A nanobody against a Bacteroidales DUF3876 protein

A tyrosine on one of the target's strands sits amid the binding site, touched by all three binding loops (CDRs) of the starting nanobody. The target is a DUF3876 domain-containing protein from Bacteroidales, possibly just one domain of it. Nothing here is measured experimentally; all structures and binding effects are computational predictions.

Target sequence: MYRKEYIPAQAVDSNFRMADLQGRWKNSFGSPEVEVVRSGHGYRITYSYKTGVSITTRLFRYGGTVFFNLYGWIAIYYDPLRDVLTLSTEGDYYRVED

Starting nanobody: QVQLQESGGGLVQAGGSLRLSCAASGSFSNIIFSGWYRQAPGKEREFVAAIPLGALLIYADSVKGRFTISRDNAKNTVYLQMNSLKPEDTAVYYCAVEERGPRGLVYWGQGTQVTVSS

Backbone model:
Amino acid sequence: MYRKEYIPAQAVDSNFRMADLQGRWKNSFGSPEVEVVRSGHGYRITYSYKTGVSITTRLFRYGGTVFFNLYGWIAIYYDPLRDVLTLSTEGDYYRVED
Amino acid sequence: QVQLQESGGGLVQAGGSLRLSCAASGSFSNIIFSGWYRQAPGKEREFVAAIPLGALLIYADSVKGRFTISRDNAKNTVYLQMNSLKPEDTAVYYCAVEERGPRGLVYWGQGTQVTVSS
């Protein structure tokens, strides 16, 4: 199935820390919610489906770009000015306050 | 709107096999989760198997090695191959799909009965 790739207009800004990505994030297109948490000296991302299933995997950073692998490499972009997280396969996510 | 129809349930002796089908019809967009759940009398509905991201397959520990989930995208159908069935597998089996979209809905089938006799 063909899938759209999302690259934000202010793509790839390396002036953020991995710690800035921590938290829960919701997508306006109805993609699974994601949570980024610190795990030891690294970071993990969790996809959560409304059915109750979740999947957790490790984040990597090479140069200024953040990635994870879930049936292929998925890029993560972050805009610190708007506090918007963008996953290349899912689009924009906005932080969820607890 | 999505309608799901399970089929393939029935009565089988312990050690036997069944193949469940879940056919999706109606108006829908991107399916981002397909899975099977089951509910035995007097128990909570429990997870069995899922395909949440294309070819990634997830199984409950109680069915690993015996059950296989698969999907035929051309037919919009999800299958559950159940081998080495045990009386403990007796339940109503439900398929569930999650559609990607602004309202993000989960659809459930009506269920198909699987009975495993000893």

Numbering runs sequentially along each chain, rather than by an antibody scheme, making that tyrosine Tyr49. Every change is made in the binder, on the incumbent, meaning the best design so far.

The first design makes L56I in CDR2, where leucine rests against the target's Tyr71 and hydrogen-bonds to it through the backbone. Predicted binding stays put, as does the incumbent. Isoleucine touches the target's Leu70 and Tyr71 but loses the hydrogen bond, and the binder's Arg100 loses a salt bridge while gaining contact with the target's Gly30. Gains and losses may cancel.

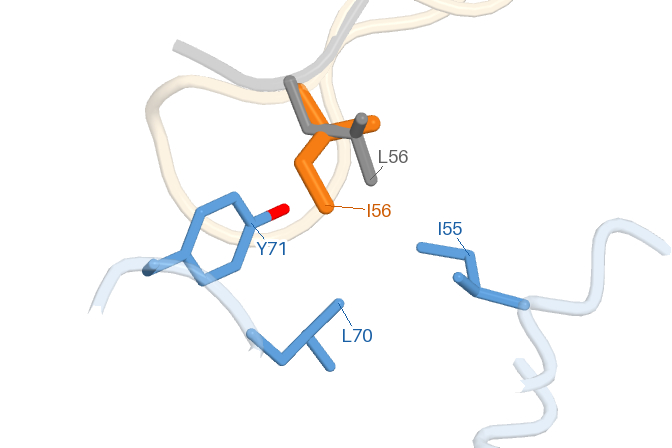
L56I beside the target's Ile55, Leu70 and Tyr71, with the old side chain gray, the new one orange and target residues blue. Here and below, any dashes link polar atoms that lie close in one sampled model; the text follows the consensus of the predictions, so the two can differ.

R100Y and G104E come together in CDR3. Arg100 lies against the target's Phe29, hydrogen-bonds to Ser31 and the Glu90 backbone, and forms a salt bridge with Glu90; Gly104 only grazes Lys50. The predicted result is a decrease in binding. The pair yields no reliable placement, so neither change can be singled out.

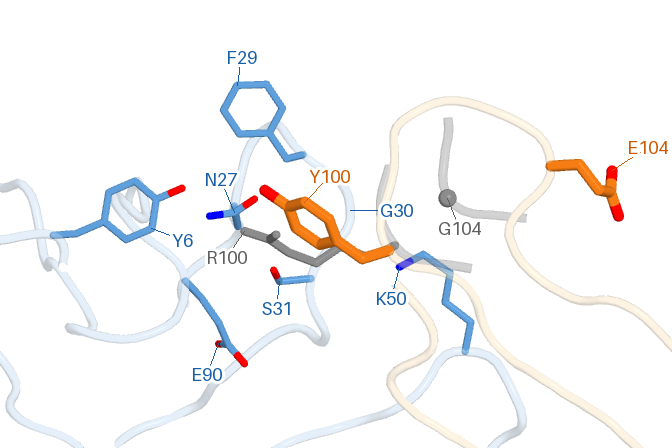
R100Y and G104E with the target's Phe29, Ser31, Lys50 and Glu90.

E98R reverses a CDR3 charge. Glu98 contacts the target's Tyr49 and Lys50, holding the lysine by a salt bridge and a hydrogen bond to its backbone. The change is expected to lower affinity sharply. The binder's position becomes uncertain, plausibly because a positive side chain now faces a positive lysine.

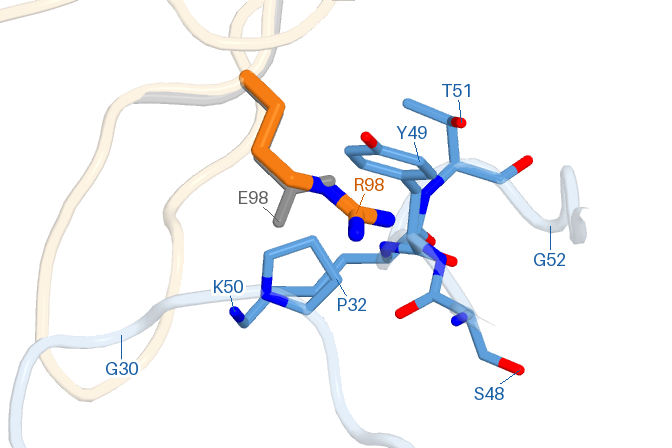
E98R, laid onto the earlier design's pose, near the target's Tyr49 and Lys50.

G101T alters a CDR3 glycine that hydrogen-bonds, backbone to backbone, with the target's Phe29. The modelled effect on binding is favorable, and this becomes the incumbent. Thr101 keeps that bond and adds another to the Gly30 backbone. Being less flexible than glycine, threonine may steady the loop in a suitable shape.

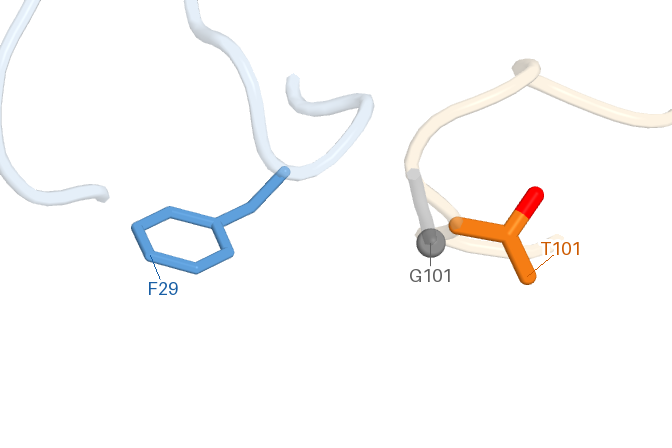
G101T beside the target's Phe29.

I32V shortens a CDR1 side chain nestled against the target's Pro32 and Tyr49. Against the incumbent, the computed outcome is negative for binding. No dependable pose emerges, though losing a methyl group could loosen this hydrophobic contact.

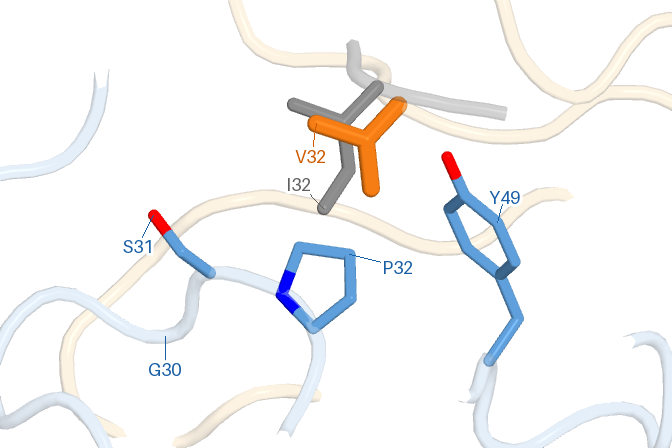
I32V with the target's Pro32 and Tyr49.

V106Q replaces a CDR3 valine that leans on the target's Lys50 and Thr51. Predicted binding goes down. Glutamine hardly reaches either residue, and the binder's Arg100 comes near the target's like-charged Arg3. A flexible, polar side chain probably fits here less well than compact valine.

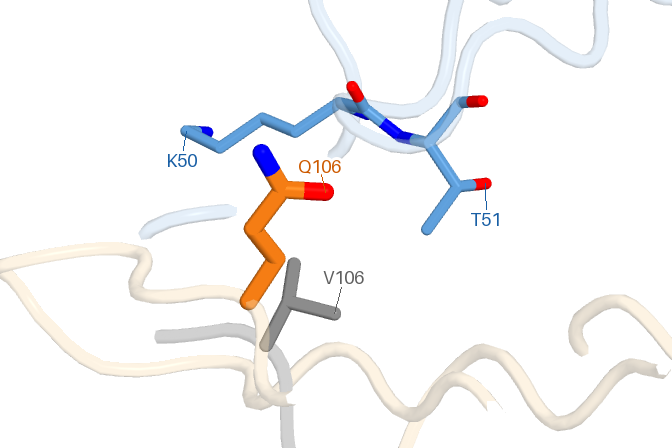
V106Q beside the target's Lys50 and Thr51.

P52R exchanges the CDR2 proline that sits against the target's Tyr49 and Ile55. The prediction is a large decrease in binding. The complex cannot be modelled with confidence; a long, charged side chain is probably hard to accommodate on this hydrophobic patch.

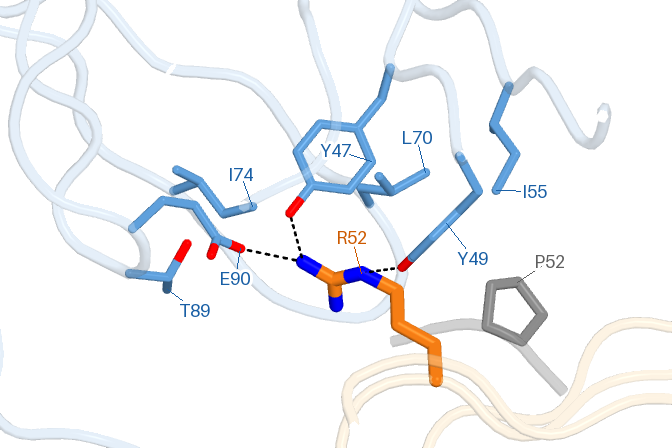
P52R with the target's Tyr49, Ile55 and Leu70.

R100Y now appears alone. In the incumbent, Arg100 runs along the target's Phe29, Gly30 and Ser31 and bonds to Ser31 and Glu90. The change is expected to lower affinity. Tyrosine keeps the loop contacts but loses the hydrogen bonds and salt bridge, and the binder's Thr101 loses its bond to Phe29. Bulk apparently cannot replace arginine's charge and hydrogen bonding.

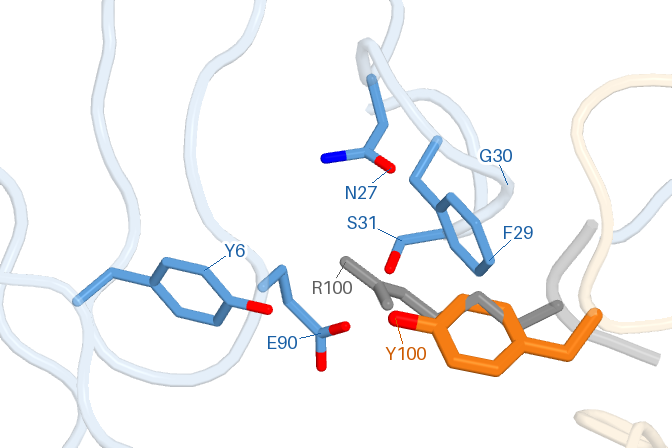
R100Y with the target's Phe29, Gly30, Ser31 and Glu90.

P52L returns to the proline touching the target's Tyr49 and Ile55. Its modelled effect on binding is favorable, and it is carried forward. Leucine keeps both contacts, and the binder's neighboring Leu53 now meets the target's Leu70. In exchange, the framework's Tyr37 loses a hydrogen bond to the target's Thr51, and the binder's Ile58 leaves Ile55. A larger but still nonpolar side chain seems to suit the patch.

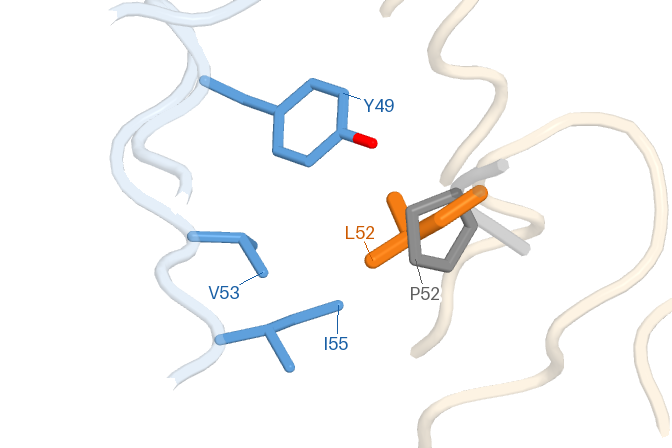
P52L against the target's Tyr49, Val53 and Ile55.

I32V is tried on this new incumbent, whose isoleucine still touches the target's Pro32 and Tyr49. The computed outcome is negative for binding. Valine keeps Tyr49 but loses Pro32, and the binder's Thr101 loses its bond to Gly30, suggesting that the shorter side chain falls short in this setting.

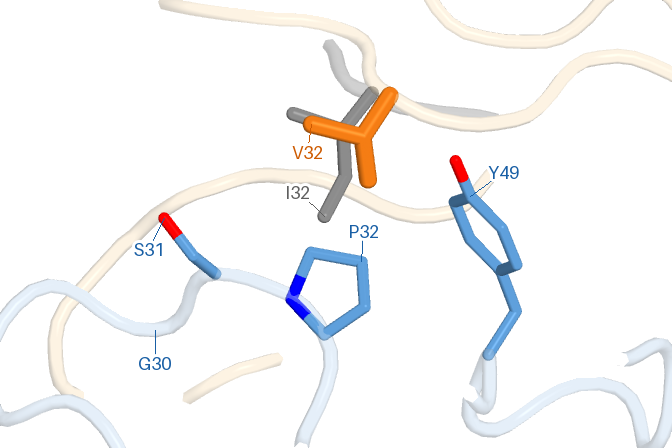
I32V near the target's Gly30, Pro32 and Tyr49.

R100T puts a small polar residue in place of the arginine linking the target's Phe29–Ser31 loop to Glu90. Predicted binding drops steeply. No trustworthy pose results. Threonine lacks the charge, as tyrosine does, and is probably also too short to cover the loop.

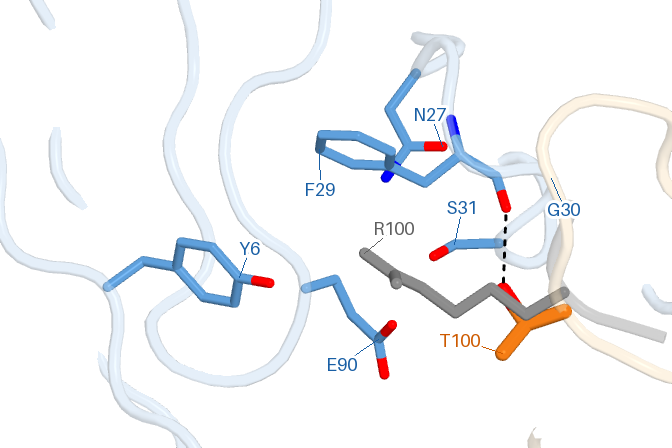
R100T with the target's Phe29, Ser31 and Glu90.

The next design pairs T101G with P102R in CDR3. Thr101 bonds to the backbone of the target's Phe29 and Gly30, while Pro102 just brushes Ser28 and Phe29. A large decrease in binding is predicted. Gly101 keeps only the Phe29 bond, Arg102 remains peripheral, and the binder's Arg100 no longer lies against Ser31. Restoring glycine and removing proline could both loosen the loop, but their shares cannot be separated.

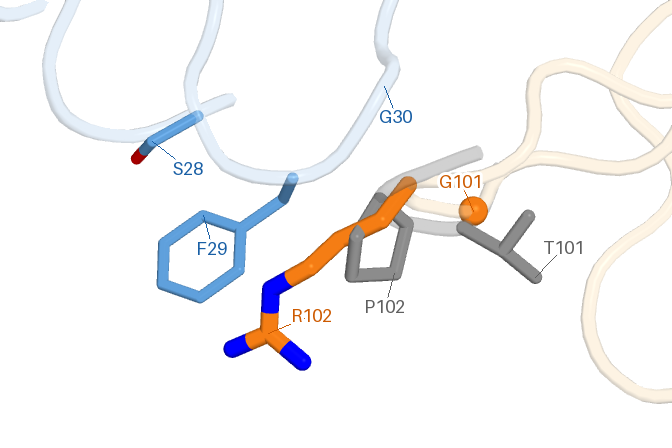
T101G and P102R beside the target's Ser28, Phe29 and Gly30.

V106I adds a methyl group to the valine against the target's Lys50 and Thr51. It is expected to lower affinity. Isoleucine keeps both contacts, and the binder's Leu56 gains one with the target's Tyr71, so the contacts do not explain the loss.

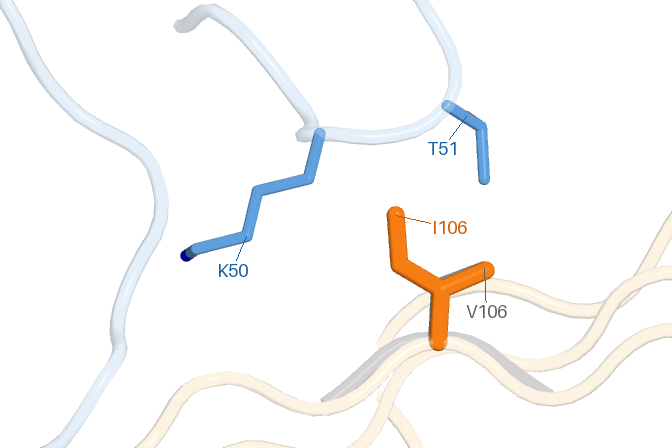
V106I beside the target's Lys50 and Thr51.

L105E introduces a charge at a CDR3 position with no lasting target contact. The modelled effect on binding is neutral, and the incumbent stands. Glutamate finds no steady partner either, which probably explains the tolerance.

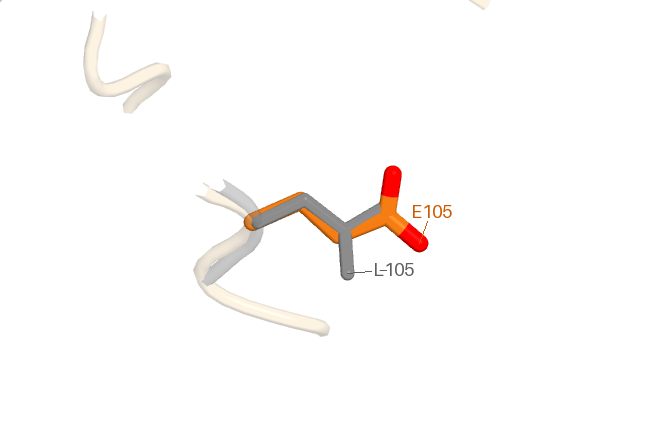
L105E, with no target residue close enough to draw.

Another design combines I32V with L53N. Ile32 touches the target's Pro32 and Tyr49, and Leu53, in CDR2, touches Leu70. The computed outcome is strongly positive for binding, and both changes enter the incumbent. Asn53 hydrogen-bonds to the target's Tyr49, Tyr71 and Glu90 and rests against Tyr71. Val32 keeps both of isoleucine's contacts, the binder's Leu56 takes up Leu70, and Thr101 loses its Gly30 bond. Since I32V alone is unfavorable on the same background, the gain most likely comes from asparagine, whose amide can donate and accept hydrogen bonds as leucine cannot.

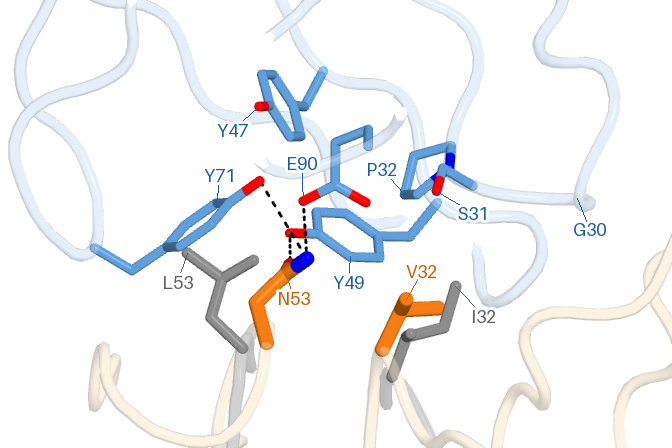
L53N and I32V with the target's Pro32, Tyr49, Tyr71 and Glu90.

V32W places a large aromatic residue where valine meets the target's Pro32 and Tyr49. Predicted binding falls sharply. Tryptophan spreads onto Gly30, Ser31 and Glu90 and hydrogen-bonds to the Gly30 backbone, but the binder's Arg100 loses its Phe29 contact and its hydrogen bonds to Ser31 and Glu90. The ring appears to crowd the arginine, costing more than its own contacts repay.

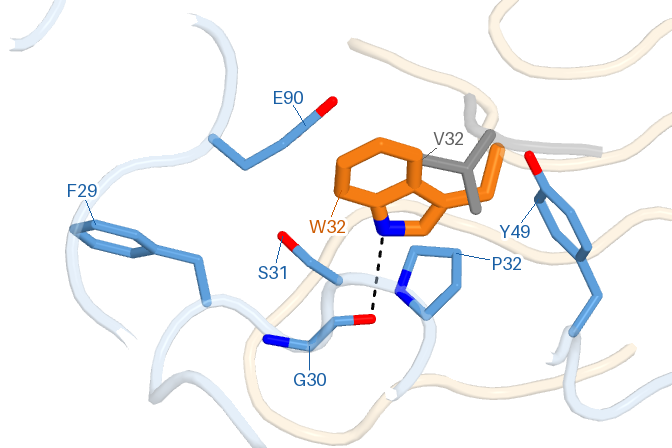
V32W among the target's Gly30, Ser31, Pro32, Tyr49 and Glu90.

The best design overall carries I32V, P52L, L53N and G101T. It has a confidently modelled interface and is predicted to bind far better than the start.

Final nanobody: QVQLQESGGGLVQAGGSLRLSCAASGSFSNIVFSGWYRQAPGKEREFVAAILNGALLIYADSVKGRFTISRDNAKNTVYLQMNSLKPEDTAVYYCAVEERTPRGLVYWGQGTQVTVSS

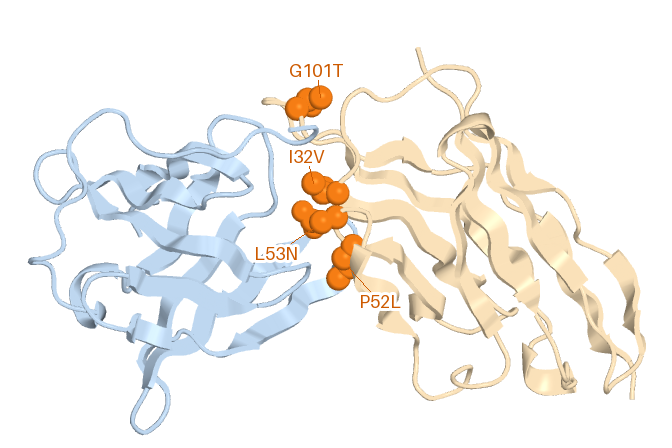
The final complex, with the target pale blue, the binder pale orange and side chains that differ from the start as orange spheres.

The predictions favor a binder that surrounds the target's Tyr49 with both nonpolar and polar partners. That means leucine at binder position 52, reaching Ile55, a modest aliphatic residue at 32 against Pro32, and asparagine at 53 to bond with Tyr49, Tyr71 and Glu90. Valine at 32 is supported only alongside Asn53; without it, isoleucine fares better.

In CDR3 they favor complementary charges, with Glu98 facing the target's Lys50 and Arg100 facing Glu90, along with threonine at 101 beside the Phe29 backbone and valine at 106. The binder's Phe33, Tyr37 and Phe47 supply aromatic contacts around the target's Thr51 and Val53, though none is varied here. Positions 56 and 105 each tolerate the change tried. The predictions argue against arginine at 52 or 98, tyrosine or threonine at 100, longer side chains at 106, tryptophan at 32, and glycine at 101 paired with arginine at 102.